The target, a CDI immunity protein domain-containing protein from Lachnospiraceae: MNNDDKIFEILENQREFDRYFLKKCPRDAVAETFTEYVNSNCFLELLDKMKNKTSDWNVGYGMLFPEDFDDPDNPDDEENIGENNICFFSGPDYDDVEDIIGYEEFYKYLVPACEFYLEHRHPEHKEIVEQKLKEIREAYGLK

The starting design, a 63-residue minibinder: MSREELFQMIKALLEIAQEGKDNGATEEEIFKQVSDVLKEKGVDEPDKRLIMRTVRQVFNLLN

Backbone model:
């Protein structure tokens, strides 16, 4: 597959996810980060990071957990995310797009992202994704 | 934007990103420059986000 074919394939994959997900998630930085995650080759590892509350970020997008981002020596720092919250950011100017959400809201958006992944990317991962979602629910103390 | 317009914009931006890489710019510097070019072109936010994600993914695949 030549580079032009790769560009068209990736562009169409992005448009497909956007048409599905943007009406389900009103948080711009969450949606941008999940677009990158769903189309990555390491989505299952990213689900483990979500369970273990381990941050994952790159230039222009990511998720930050207070467990490894907040400064334990400076608990009043205004940049701290705060217990039981998750910070998402997107874009080279991350200060313009940032979402801080709780576990219940995060899980609400994670479920449809996993459904898309299973339906449109890797249906063979159904059992492992369902198990990891259960583990994330338990780690976050959700019903 | 039409699919063809998006494709041509993405190709042009990838050339800019690759030149930045070849000249020793960091990824942060590269994608800030790409974002600034898109702002100058007046592209609407939904298309701008789509273009930026596609450029980033293709750039990472090639590099």
């Amino acid at each position: 597959m030549n580079n032009d074919d790769k560009i068209f394939e990736i562009l169409e994959n992005q448009r497909e996810f956007d048409r599905y997900f943007l009406k389900k998630c009103p948080r711009d930085a969450v949606a941008e980060t999940f677009t990158e995650y769903v189309n990555s080759n390491c989505f299952l590892e990213l689900l483990d990071k979500m369970k273990n509350k381990t941050s994952d970020w790159n230039v222009g997008y990511g998720m930050l957990f207070p467990e490894d981002f907040d400064d334990p020596d400076n608990p009043d720092d205004e940049e701290n995310i705060g217990e039981n919250n998750i910070c998402f950011f997107s874009g080279p100017d991350y200060d313009d797009v940032e979402d801080i959400i709780g576990y219940e809201e995060f899980y609400k958006y994670l479920v449809p992202a996993c459904e898309f992944y299973l339906e449109h990317r890797h249906p063979e991962h159904k059992e492992i994704v369902e198990q990891k979602l259960k583990e994330i629910r338990e780690a976050y103390g959700l019903k | 934007m039409s699919r063809e317009e998006l494709f041509q914009m993405i190709k042009a931006l990838l050339e800019i990103a690759q030149e930045g890489k070849d000249n020793g710019a960091t990824e942060e510097e590269i994608f800030k420059q790409v974002s600034d070019v898109l702002k100058e072109k007046g592209v609407d936010e939904p298309d701008k986000r789509l273009i930026m994600r596609t450029v980033r993914q293709v750039f990472n695949l090639l590099n």

The site included a target helix with exposed hydrophobic residues, I7, F8, I10 and L11, bordered by polar and mostly acidic ones. The binder's helices 1 and 3 covered this strip, and helix 3 also reached target D18, E32 and E36. Helix 2 faced the target's loops around V59, P92 and D93. All structures and binding outcomes here were computed, and none was measured. Each variant was made from the best design so far, called the parent, and compared with it.

The first variant, F7K with K11H and R56K, was predicted to bind far worse. In helix 1, F7 had rested against target D4, I7 and F8, while lysine only grazed D4 and I7. H11 replaced a salt bridge to target D4 with a hydrogen bond. In helix 3, K56 kept arginine's charge but lost its contacts with target E36 and Y61.

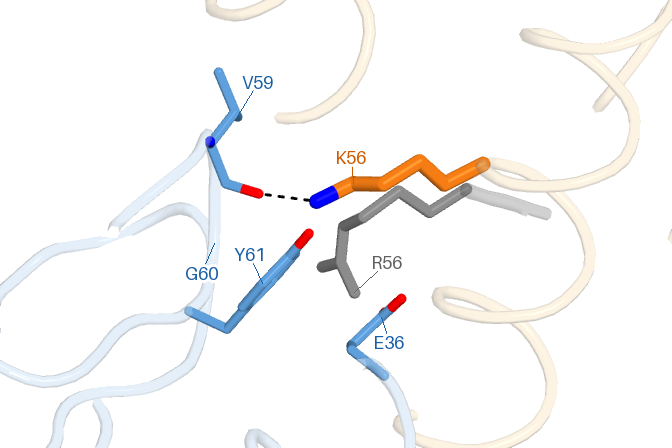
R56K beside target E36, V59, G60 and Y61, with the old side chain gray, the new one orange and target residues blue. The close-ups each come from a single predicted structure, whose polar contacts are dashed; some don't hold up in repeat predictions, and the text doesn't count them.

E28L, R49H and V58I together scored below the parent. H49 hydrogen-bonded to target E32, L28 only brushed the loop around target V59, and I58 met target I7 and I10 as valine had. Binder Q57 lost its hydrogen bond to target E36, a possible cost among otherwise modest changes.

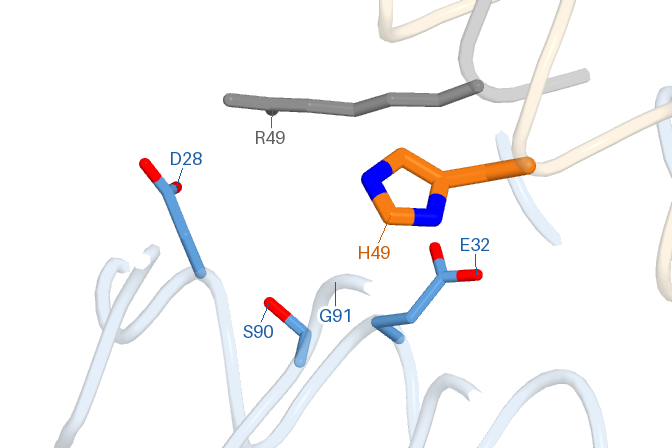
R49H with target D28, E32, S90 and G91.

Pairing E28Q with F31L in helix 2 gave a better predicted binder, which became the parent. Where glutamate had made little contact, Q28 lay against target V59 and hydrogen-bonded to the backbone of P92. An amide can donate a hydrogen bond that a carboxylate cannot, which may explain the gain, though L31, still touching target V59, could share the credit.

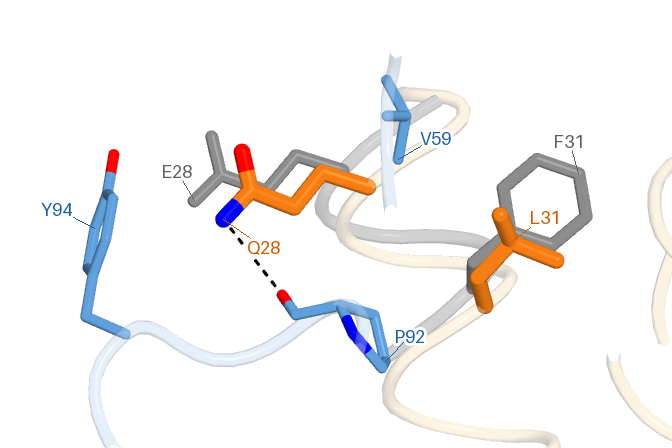
E28Q and F31L near target V59, P92 and Y94.

The variant carrying F7H and L50F scored far below this parent. F7 had covered target I7 and F8, and L50 in helix 3 had sat against target L11, Q14 and R15. The variant could not be placed reliably on the target, so there were no new contacts to interpret.

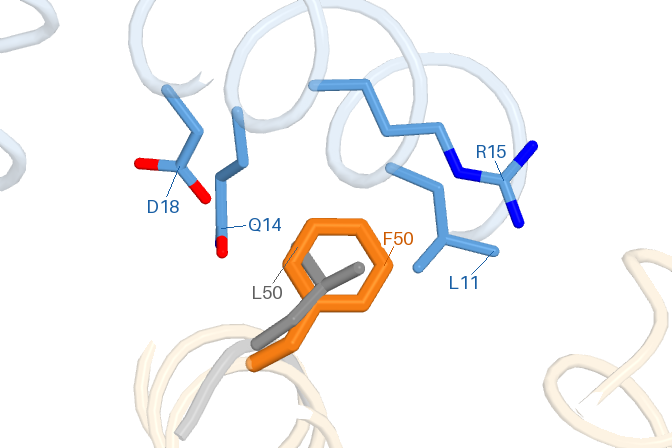
L50F with target L11, Q14, R15 and D18.

With E27Q and S35M, predicted binding was much weaker. Q27 gave up glutamate's contact with target V59, while M35 pressed against target P92, which serine had only skimmed. Binder Q28 lost its backbone hydrogen bond, suggesting that helix 2 sat less well against the loops.

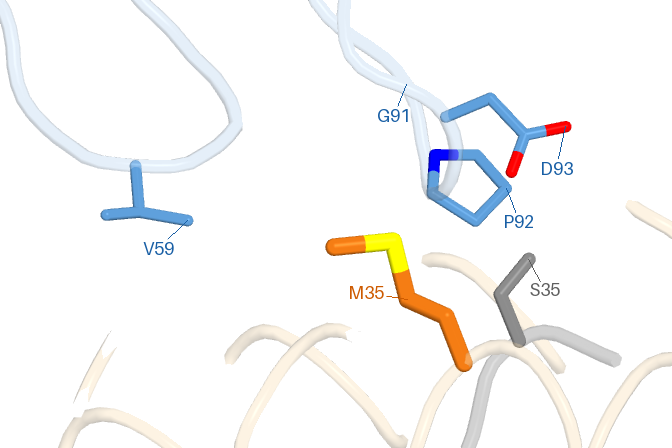
S35M beside target V59, G91, P92 and D93.

R3Q, L6Y and R56P made a far poorer predicted binder. In helix 1, Q3 hydrogen-bonded to target R15, and Y6 kept leucine's partners. P56, however, lost all of arginine's contacts, including the salt bridge to target E36. Proline also lacks the backbone NH that a helix uses for hydrogen bonding, so it may have distorted helix 3.

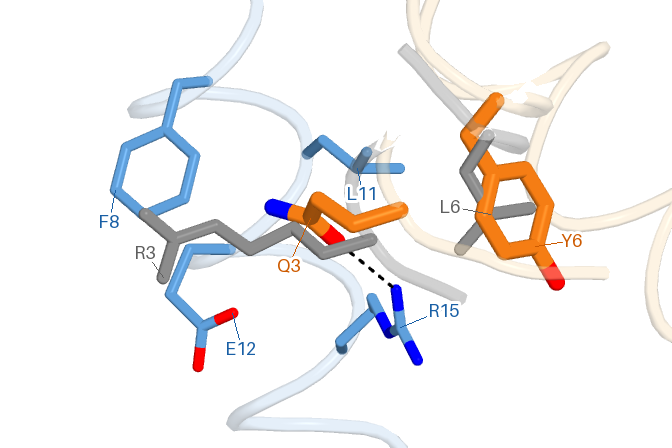
R3Q and L6Y with target F8, L11, E12 and R15.

A variant with F7W, L31F and L61A was predicted to bind much more weakly. W7 and F31 were larger but found no new partners, and A61 scarcely reached target K6, where leucine had rested. Binder Q28 also lost its hydrogen bond to target P92. The added bulk apparently did not repay these losses.

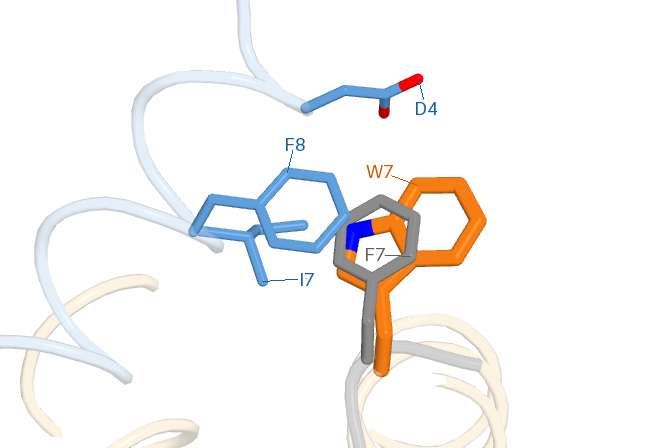
F7W against target D4, I7 and F8.

K32D combined with L50D scored far below the parent. Reversing the charge at position 32 in helix 2 removed a salt bridge to target D93. D50 formed one with target R15, but it also lay near the acidic target D18. Repulsion, and the cost of stripping water from a charge where leucine had been, may have outweighed the new pairing.

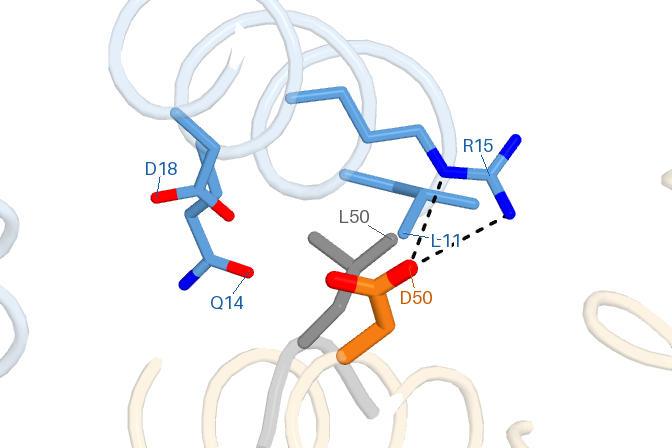
L50D among target L11, Q14, R15 and D18.

Substituting F7I and R53L gave a much poorer predicted binder. In helix 3, R53 had formed salt bridges to target D18 and E32 and a hydrogen bond to Q14, whereas leucine merely touched Q14. Isoleucine at position 7 kept only target F8 of the ring's partners. Both polar and hydrophobic contacts thinned, and either loss could have mattered.

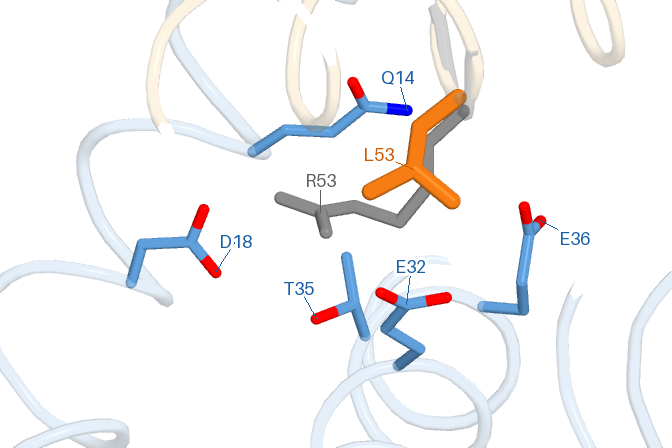
R53L with target Q14, D18, E32, T35 and E36.

The combination of F7Y, L31Y and L62A was predicted to bind worse. Both tyrosines preserved the earlier packing, and Y7 added a hydrogen bond to target D4. At the end of helix 3, A62 no longer reached target N3. That loss or the bulk at position 31 may have been responsible, but the contacts did not settle it.

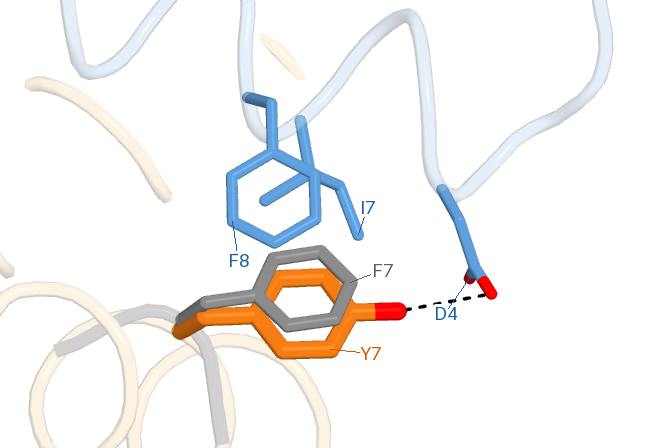
F7Y beside target D4, I7 and F8.

E27A with Q57S scored below the parent. A27 kept only a glancing contact with target V59. In helix 3, S57 still touched target I10 but lacked glutamine's hydrogen bonds to target Q14 and E36. Both side chains had been shortened at once, so neither could be blamed alone.

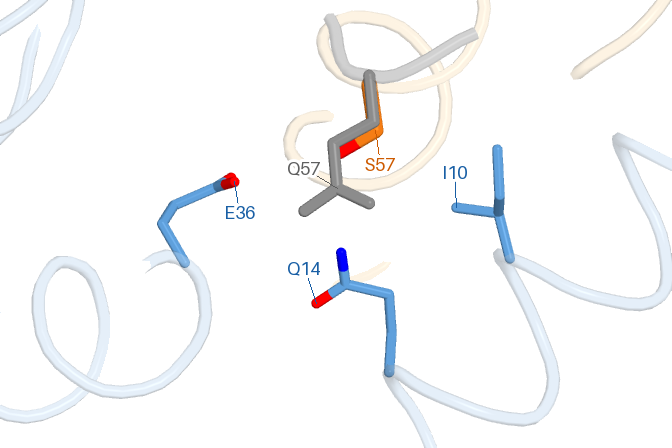
Q57S with target I10, Q14 and E36.

L6Q, P46L and Q57S together were predicted to bind more tightly, and all three were carried forward. Q6 kept leucine's contact with target L11 and hydrogen-bonded to R15, while binder R3 no longer held its positive charge close to that arginine. L46 brushed target L22, where proline had made no lasting contact. S57 again lost glutamine's hydrogen bonds, so the gain plausibly came from helix 1 or from removing a proline from helix 3.

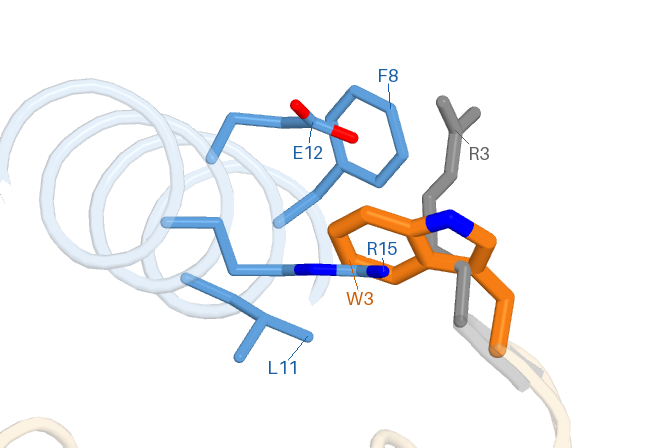
R3W with target F8, L11, E12 and R15.



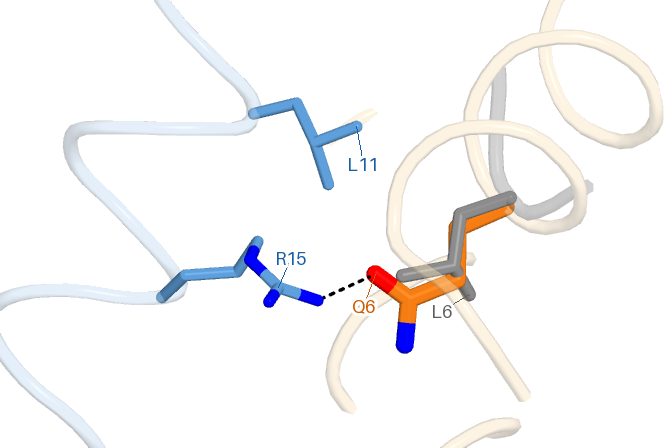
L6Q beside target L11 and R15.

L31I and S35I yielded a far poorer predicted binder. I31 still met target V59, and I35 packed against both V59 and P92, while binder Q28 lost its packing on V59. As with S35M, more contact at position 35 accompanied a worse prediction. Space there may be limited, and β-branched isoleucines may fit this helix awkwardly.

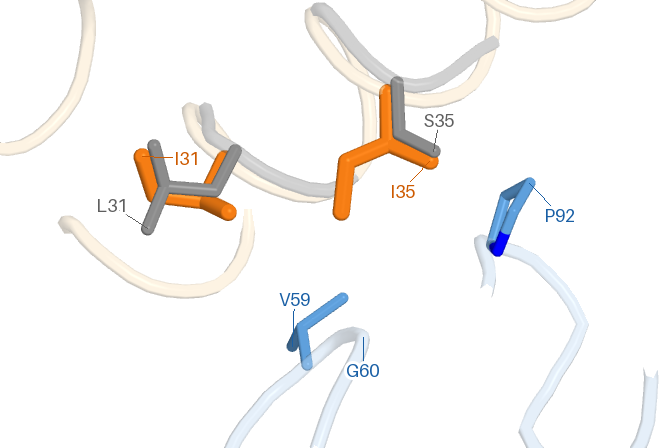
S35I and L31I near target V59, G60 and P92, with the old binder laid onto the new pose.

I10V with K11Q left predicted binding about the same, and the parent was kept. V10 retained target I7 but lost L11, and Q11 exchanged the salt bridge to target D4 for a hydrogen bond. This part of helix 1 seemed to tolerate a smaller hydrophobe and a neutral hydrogen-bond donor.

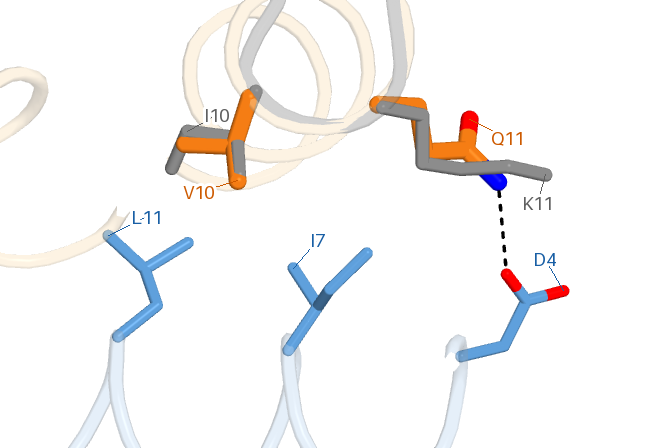
K11Q and I10V with target D4, I7 and L11.

R3V and F7Y scored about level with the parent and were not retained. V3 traded a salt bridge to target E12 for packing on F8 and L11, and Y7 covered the same residues as phenylalanine. Tyrosine therefore appeared acceptable here, although opposing effects could have cancelled.

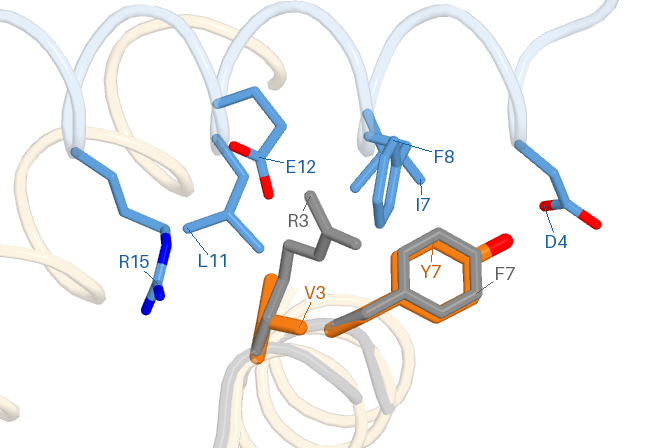
F7Y and R3V with target D4, I7, F8, L11, E12 and R15.

The variant with R3L, K48E and V58A was predicted to bind better and became the parent. L3 gave up the salt bridge to target E12 and lay across F8, L11 and R15, perhaps filling that patch better than valine. Position 48 stayed off the interface, and A58 drew back from target I7 and I10. Binder S57 gained a hydrogen bond to target E36, and R56 one to the backbone of target G60, so the smaller alanine may have let helix 3 resettle.

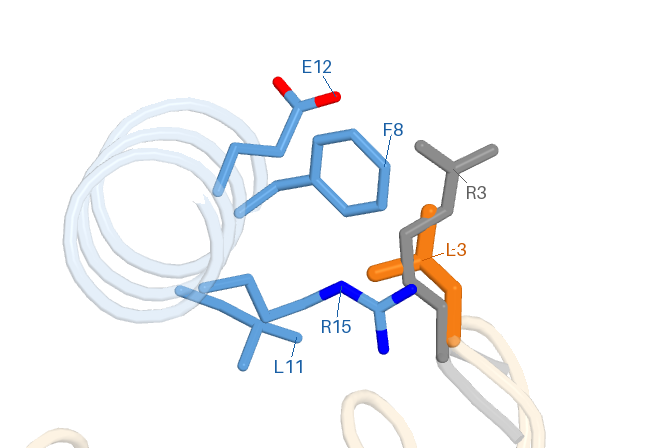
R3L against target F8, L11, E12 and R15.

Q6L plus E27A was predicted to bind more weakly. L6 touched target L11 but could not make glutamine's hydrogen bond to R15, while A27 still contacted target V59. This fitted a preference for glutamine at position 6, though E27A had also appeared in an earlier poorer variant.

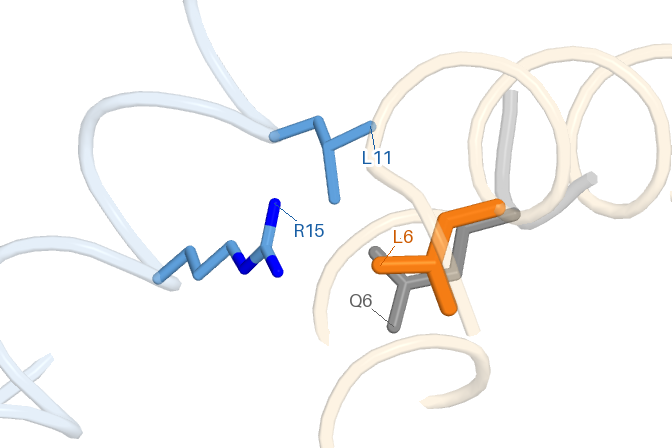
Q6L with target L11 and R15.

S2A, R53K and R56G scored below the parent. Position 2, in a loop, had no stable target contact in either form. K53 kept the salt bridge to target D18 but lost the one to E32, and hydrogen-bonded to T35 instead of Q14. G56 surrendered the contacts with target E36, G60 and Y61, and its flexibility may also have loosened helix 3.

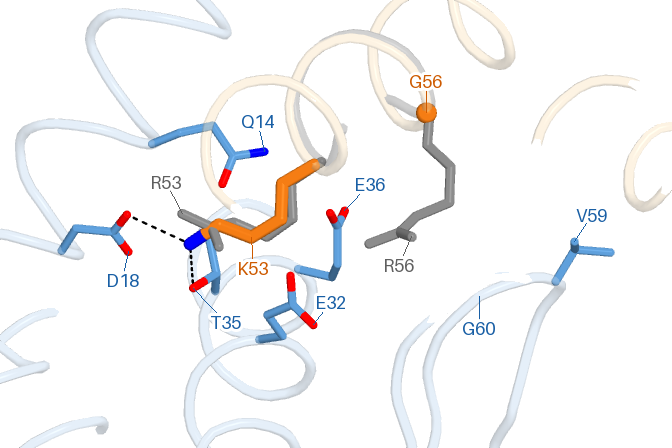
R53K and R56G with target Q14, D18, E32, T35, E36, V59 and G60.

The best design carried R3L, L6Q, E28Q, F31L, P46L, K48E, Q57S and V58A, and was predicted to bind far better than the start. Its sequence was: MSLEEQFQMIKALLEIAQEGKDNGATEQEILKQVSDVLKEKGVDELDERLIMRTVRSAFNLLN

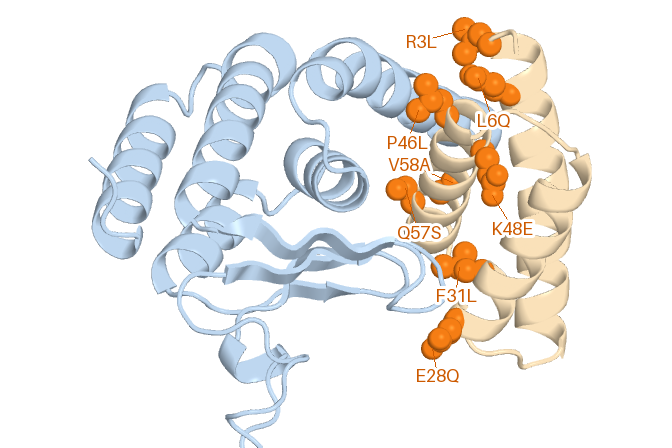
The final complex, with the target pale blue, the binder pale orange and side chains that differ from the start as orange spheres.

The predictions favored a binder that covered the target's hydrophobic strip with L3, L50 and a phenylalanine, or possibly tyrosine, at position 7, supported by I10, L14 and T54. They favored arginines at binder positions 53 and 56 to meet target D18, E32 and E36, and K32 opposite target D93. At the edges, they favored glutamines at positions 6 and 28, hydrogen-bonded to target R15 and the P92 backbone, with binder E27 and L31 against target V59. Since substitutions always came in groups, each preference remained an inference. Predicted binding fell in every variant that replaced binder R53, R56 or L50, put bulk at position 35, made position 32 acidic, or trimmed L61 or L62 to alanine.